Engineer: The target is a helix-turn-helix transcriptional regulator from Streptomyces, possibly just one domain of it.

Its sequence is: MISIAILASDPVTREGAASCLSRQRELTVLPLQEHERADVVVMLTVDVTDETMLLMEAVSARSVKPGMGIVLVTGSVREGQVVRAVQFGLRSVIWRQDAGFDRIAKAIRGVADGRGVLPASVQGWLIDHIGTVHSDVLGPMGLMPSGLEVREVEVLRLLADGLDTTEIAQKLSYSERTIKNIISGMINRLGLRNRAHAVAFALRSGTL

The starting design is a 76-residue minibinder: MSELERIEEERRRAERRYERVKRMYEFLRSILKQRAKEGDKRAKRKLKRLEASFDAFKRNFLFRLDQLDEEEEEAK

Co-folded model of the target and the binder:
């Protein structure tokens, strides 16, 4: 069973879609207030507006499901909107003129399986900007452009100053074990050979 | 908050982030794989980059969990 929530600009559209989609096998339509528990959120729009984008962002932020995906039915969408929307969970786009509830249900099942169905133009835009999408997903979670975390940079500065792990631990008020774990963690994560290589990497990247 | 509570909070946060990144990765990978099979050389190159980036992210996540396990043992 795949739980879904349906968002539309007006209640008549939402209720009509809920009636049609509730007849599909394996789909359970949740009340609107429970959208944060949905596996898939279906958004029915004429066009993607700033309000649509804010709603996608809010749905993403409130979801309790790490695998939540959005199926967008719309008459149009712009390239920059797609790049941002994917970061909020967009996985499928269906053009309004091509939308039937069987096609929407198929898209819902695909998104629940970790796939997405996109028109060819939308796929092209996503591929053109995949470095931005990839960076936004992987970069903001405490990694600097160099791939170093803030506390890793602090430790590297002190290593570059000639301090050993005991001295660094004392200066930063960590245990020596924590300092050793920070050092080994960054070396392993970045594919580096040793401490000297880690310091050199940080210097070459301009982080130090 | 206790040290054990802090460690558990950090573990949950790391696990939720990993799941979100993994889902994005799987989605992007599926699109790139399809286009590469259709002969798009640009998609093929980007697929390799995406796979390498996620491998590094996964290694970091697993290493972070090991670090948290060690901190938990020490705090007990």
């Amino acid at each position: 069973m795949i739980s879904i929530a349906i968002l539309a600009s007006d209640p008549v559209t939402r209720e009509g879609a809920a009636s049609c989609l509730s007849r599909q096998r394996e789909l359970t339509v949740l009340p609107l207030q429970e959208h944060e528990r949905a596996d898939v959120v279906v958004m029915l729009t004429v066009d993607v507006t700033d309000e649509t984008m804010l709603l996608m962002e809010a749905v993403s932020a409130r979801s309790v499901k790490p695998g939540m995906g959005i199926v967008l039915v719309t008459g149009s969408v712009r390239e920059g909107q797609v790049v941002r929307a994917v970061q909020f969970g967009l996985r499928s786009v269906i053009w309004r003129q091509d939308a039937g509830f069987d096609r929407i249900a198929k898209a819902i099942r695909g998104v629940a399986d970790g796939r997405g169905v996109l028109p060819a133009s939308v796929q092209g835009w996503l591929i053109d900007h995949i470095g931005t999408v990839h960076s936004d997903v992987l970069g903001p979670m405490g990694l600097m452009p160099s791939g170093l975390e803030v506390r890793e940079v602090e430790v590297l500065r002190l290593l570059a100053d000639g301090l050993d792990t005991t001295e660094i631990a004392q200066k930063l008020s960590y245990s020596e074990r924590t300092i050793k774990n920070i050092i080994s963690g960054m070396i392993n994560r970045l594919g580096l050979r040793n401490r000297a290589h880690a310091v050199a990497f940080a210097l070459r990247s301009g982080t130090l | 908050m206790s040290e054990l509570e802090r460690i558990e909070e950090e573990r949950r946060r790391a696990e939720r982030r990993y799941e979100r990144v993994k889902r994005m990765y799987e989605f992007l990978r599926s699109i790139l794989k399809q286009r590469a099979k259709e002969g798009d050389k640009r998609a093929k190159r980007k697929l390799k980059r995406l796979e390498a980036s996620f491998d590094a992210f996964k290694r970091n996540f697993l290493f972070r969990l090991d670090q948290l396990d060690e901190e938990e043992e020490e705090a007990k």

How does it sit?

Analyst: Two binder helices lie against the target. On helix 1, M24, F27, L28, I31 and L32 cover a largely hydrophobic surface that includes target V86, L126, I127, I130 and V133. On helix 2, R42 forms a salt bridge with target D128, S53 hydrogen-bonds to target H134, and F57 rests against target L138. All structures and binding outcomes here are computed, with no measurements behind them.

Engineer: The first step combines F27E, R42N and R59L. Does the binder hold on more or less avidly?

Analyst: Far less avidly, the prediction suggests, so the starting design remains the parent sequence. Binder F27 lies against target V86, R91, G116 and L126, R42 pairs with target D128, and R59 has no regular partner. The variant cannot be placed reliably. Putting a charge in a greasy site while removing a salt bridge is plausibly costly, but the edits cannot be judged separately.

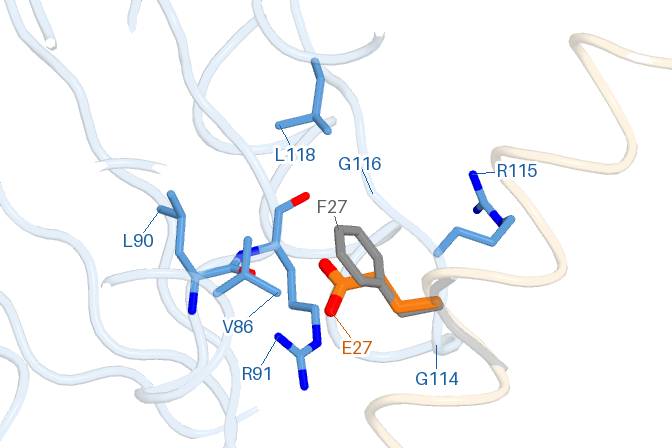
F27E is overlaid on the earlier pose near target V86, R91 and G116, with the old side chain gray, the new one orange and target residues blue. Only one of the repeated predictions is pictured each time, with dashes for its possible hydrogen bonds; the discussion ignores those that don't recur across predictions.

Engineer: Is the variant with R42K, S53A and F57Y better, worse or the same as the parent sequence?

Analyst: Better in predicted binding, and all three edits carry forward. On helix 2, K42 keeps the salt bridge to target D128. Binder A53 trades the hydrogen bond to target H134 for packing against L138, and Y57 reaches target L143 as well as L138. The binder shifts, losing some contacts from its R17 and M24. A better nonpolar fit around target L138 may explain the gain, though no single edit can take the credit.

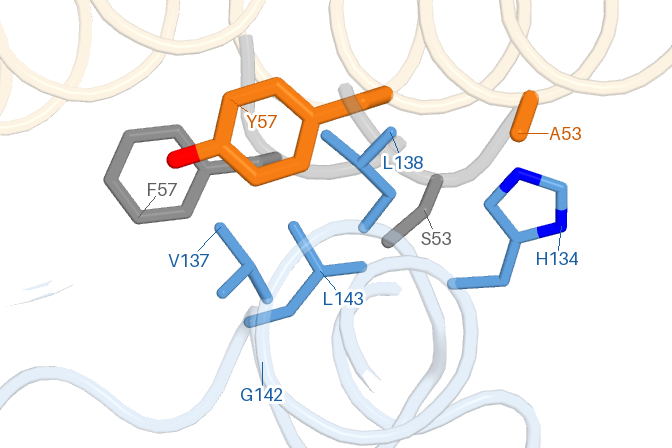
F57Y and S53A are shown with target H134, L138 and L143.

Engineer: Is R64W predicted to strengthen or weaken binding?

Analyst: Predicted to weaken it, so it is dropped. Binder R64, on helix 2, sits near the like charges of target R151 and R189. Tryptophan removes that pairing and lies against target M144 and P145 as the pose moves. That looks favorable, so the contacts do not explain the loss.

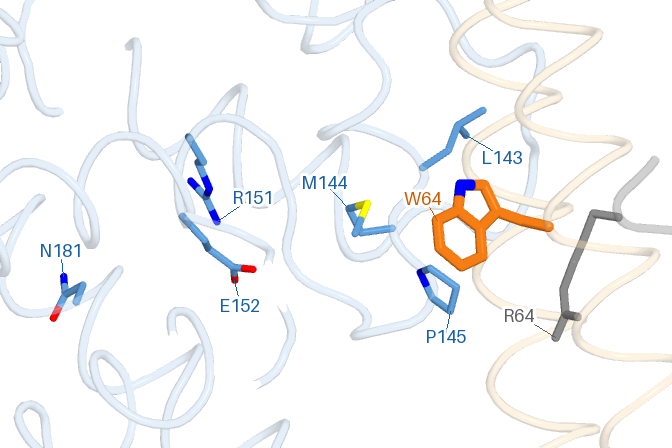
R64W is shown with target M144, P145 and R151.

Engineer: Should R6E count as a gain of binding, a loss or neither?

Analyst: A predicted loss, and the parent sequence stands. Binder R6, early in helix 1, is near the positive target R151 but also leans on target Y174. Glutamate only grazes Y174 and forms no salt bridge to R151. The packing may be worth more than relief from repulsion.

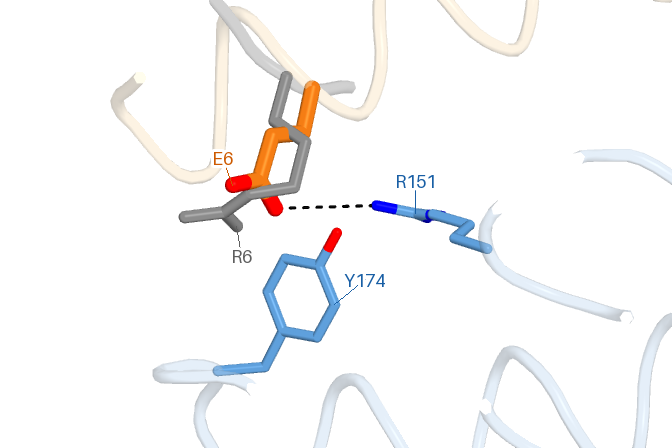
R6E is shown beside target R151 and Y174.

Engineer: Tighter or looser binding after R20L?

Analyst: Much looser, as modelled, so R20 stays. This helix 1 arginine hydrogen-bonds to the backbone of target S63 and rests on P66. Leucine keeps no lasting contact, and binder E19 also lets go of P66. The site probably needs a long side chain that can donate a hydrogen bond.

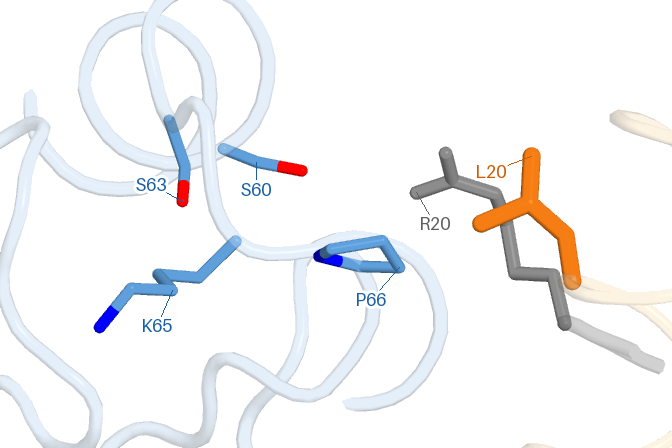
R20L is shown with target S60, S63 and P66.

Engineer: After R6E, M24Q and E74A together, is binding more or less avid?

Analyst: Far less avid, by prediction, and none is kept. Binder M24 packs against target Q87 and V137, whereas glutamine only skims that area. Near the end of helix 2, E74A gives up a hydrogen bond to target S175 and contact with R177. Binder E6 loses target Y174, and the pose moves. Since R6E alone costs less, one or both of the other edits probably add to the damage.

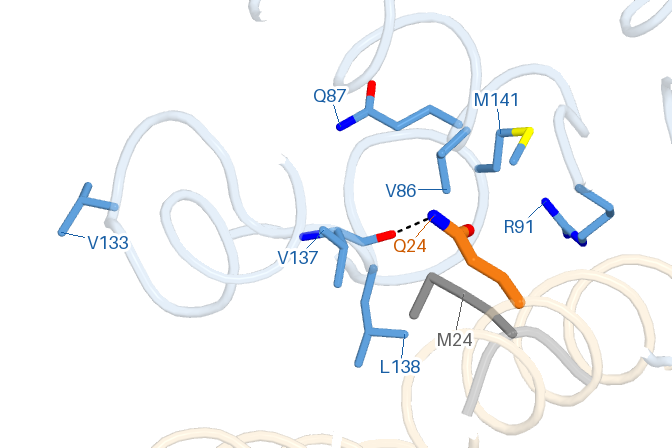
M24Q is shown among target V86, Q87, R91 and V137.

Engineer: Is E70R better, worse or the same for binding?

Analyst: Worse, as computed, so it is set aside. Binder E70, on helix 2, forms a salt bridge with target R177. Arginine finds no stable partner, and the binder repositions. Losing the complementary charge is the likely cost, despite new contacts elsewhere with target V86 and P145.

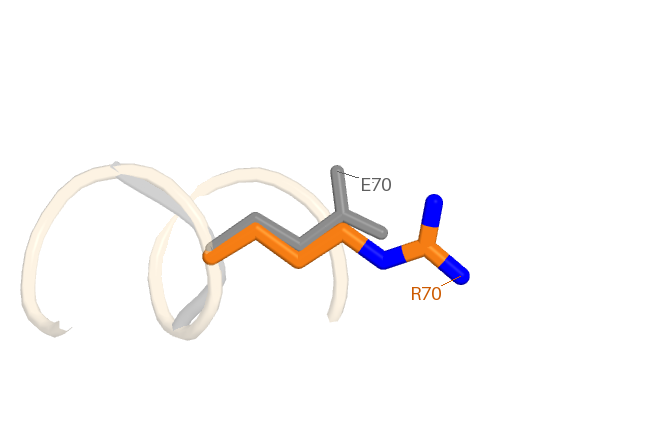
E70R is shown with the old binder overlaid on the new pose and no target residue near enough to draw.

Engineer: Is E10Y expected to strengthen or weaken binding?

Analyst: Expected to weaken it, leaving the parent sequence unchanged. Binder E10, on helix 1, touches target E149 and forms a salt bridge with R151. Tyrosine maintains neither, which suggests that the negative charge is more useful here than a large ring.

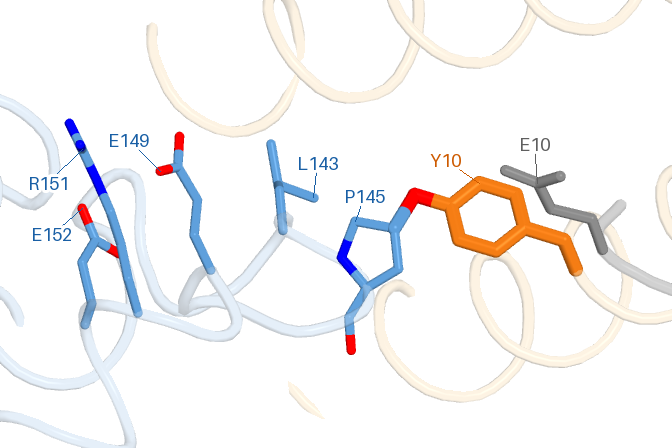
E10Y is shown near target E149 and R151.

Engineer: Does K42Y count as gaining binding, losing it or neither?

Analyst: Losing it, in the prediction, so K42 stays. Tyrosine exchanges the salt bridge to target D128 for packing against I127, and binder K46 loses its hydrogen bond to the I127 backbone. Arginine and lysine both make the bridge, so positive charge seems to be what suits this position.

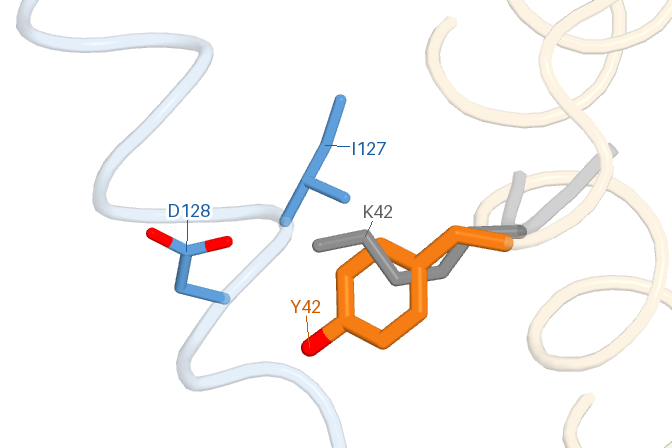
K42Y is shown beside target I127 and D128.

Engineer: Tighter or looser after R16F?

Analyst: Tighter, as modelled, and F16 joins the parent sequence. Going into this step, R16 on helix 1 only brushes target P66. Phenylalanine lies along V64, K65 and P66 of that target loop. Aromatic rings often pack well against proline, and the broader contact probably accounts for the gain.

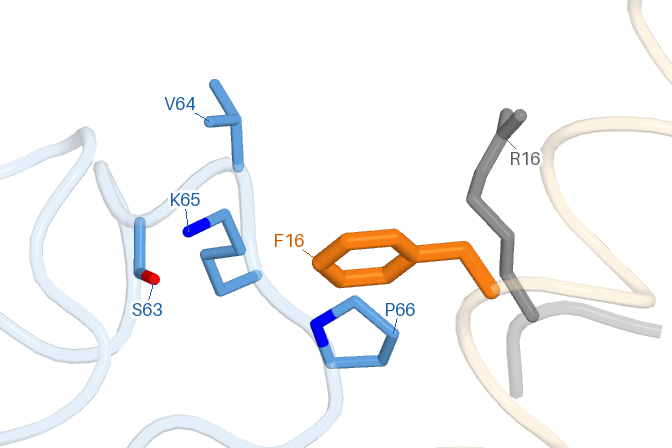
R16F is shown with target V64, K65 and P66.

Engineer: After E71Q, does the binder bind more or less avidly?

Analyst: Apparently neither; predicted binding is about the same, and the edit is not adopted. Neither side chain at this helix 2 position engages the target consistently. The pose moves, with binder M24 leaving target Q87 and binder L28 leaving target V133, but at no clear cost.

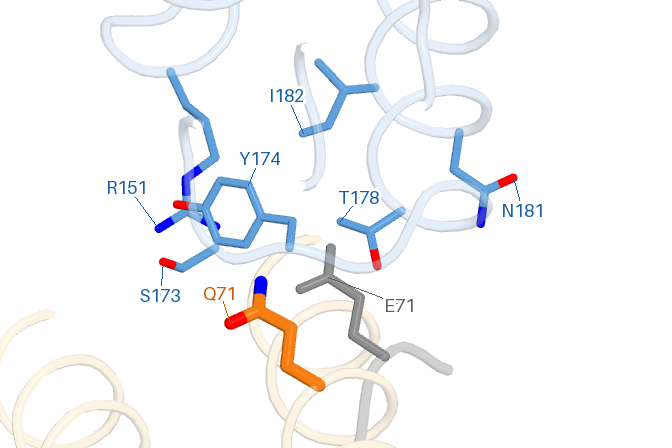
E71Q is shown with target R151, Y174 and T178.

Engineer: Are E19D, L50G and F63L together better, worse or the same as the parent sequence?

Analyst: Worse for predicted binding, so none carries forward. Binder D19 still meets target P66, and position 50 has only glancing contact before and after. On helix 2, F63L removes the packing against target N188. That loss may matter, as may glycine's tendency to destabilize a helix, but this step cannot separate them.

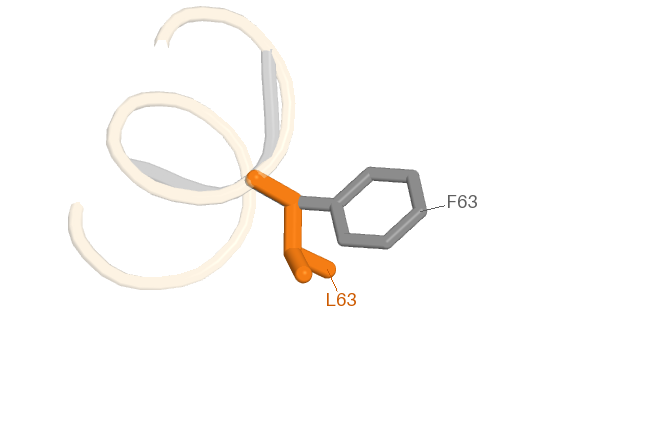
F63L is shown with the old binder overlaid on the new pose and no target residue within drawing range.

Engineer: Are E3F, M24Y and Y57M predicted to strengthen or weaken binding?

Analyst: Predicted to weaken it, and the parent sequence holds. Binder position 3 has no settled contact either way. Binder Y24 keeps target V86, V133 and V137 but loses Q87, while M57 meets target L143 instead of L138. Helix 1 picks up other contacts, though its L28 leaves target V133. A poorer fit on the hydrophobic surface is possible, but the responsible edit is unclear.

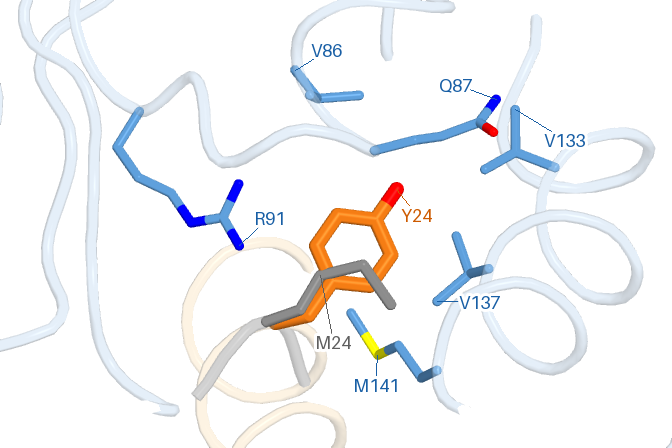
M24Y is shown among target V86, Q87, V133 and V137.

Engineer: Should R20V be considered a gain of binding, a loss or neutral?

Analyst: A large predicted loss, so it is discarded. In the current parent sequence, R20 hydrogen-bonds to the backbone of target S60 and lies against P66. With valine, no dependable pose emerges. Like leucine, it lacks arginine's reach and side-chain donors, which plausibly explains both results.

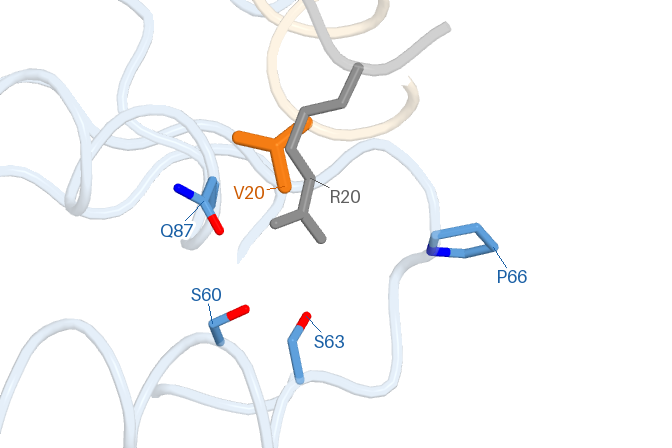
R20V is shown with target S60, S63 and P66.

Engineer: Tighter or looser after R20K, L28F and Y57E?

Analyst: Looser, as computed, and these are left out. Binder K20 keeps target P66 but loses the hydrogen bond to S60. Binder F28 retains target I130 and V133 while swapping L126 for V86. Binder E57 leaves target L138 and only grazes M141. The pose shifts, adding contacts around target G114. The missing hydrogen bond, the bulkier ring or the charge beside a nonpolar patch could each contribute.

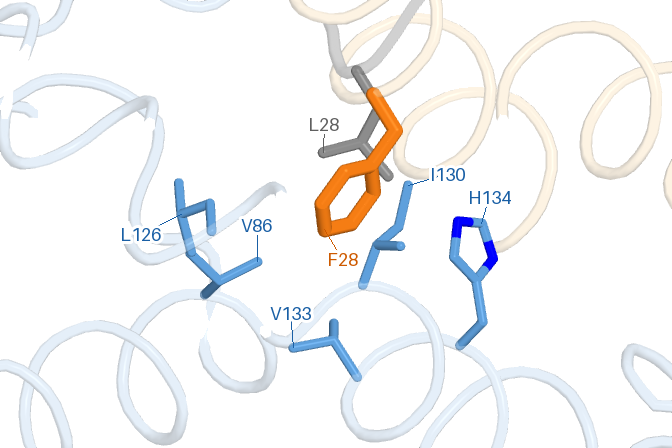
L28F is shown among target V86, L126, I130 and V133.

Engineer: Which design is best overall?

Analyst: The one carrying R16F, R42K, S53A and F57Y. It is predicted to bind far better than the start, and its interface is modelled with confidence.

Its sequence is: MSELERIEEERRRAEFRYERVKRMYEFLRSILKQRAKEGDKKAKRKLKRLEAAFDAYKRNFLFRLDQLDEEEEEAK

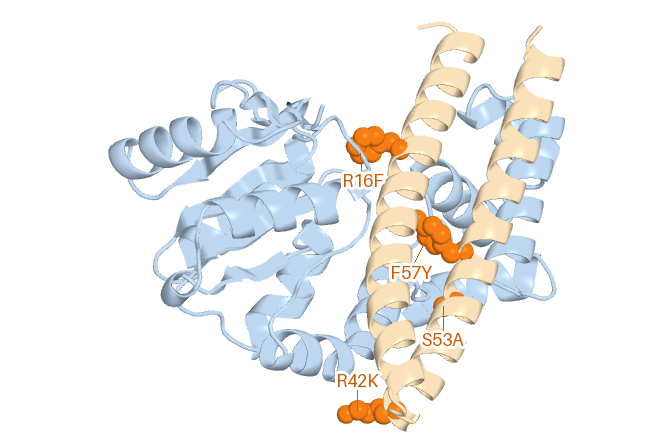
The whole final complex shows the target in pale blue and the binder in pale orange, with side chains that differ from the start as orange spheres.

Engineer: What does this target want from a binder?

Analyst: The predictions favor a hydrophobic face on helix 1, with M24, F27, L28, I31 and L32 covering target V86 and the helical stretch from Q123 to V137. Around target P66, they favor an aromatic ring at binder position 16 and arginine at 20, reaching the target backbone. On helix 2, they favor a positive charge at 42 for target D128, with alanine at 53 and tyrosine at 57 against target L138, although K42, A53 and Y57 improve the design only as a tested set.

They disfavor aliphatic replacements for binder R20 especially strongly, and also disfavor giving up the salt bridges of binder E10, K42 or E70, even though E10 and E70 are not among the final model's main contacts. Polar or charged replacements at 24, 27 and 57, namely glutamine or glutamate, look risky, but that evidence comes from combined edits. Binder R6 and R64 fare better than the replacements tried, so a nearby like charge is not enough reason to change a residue.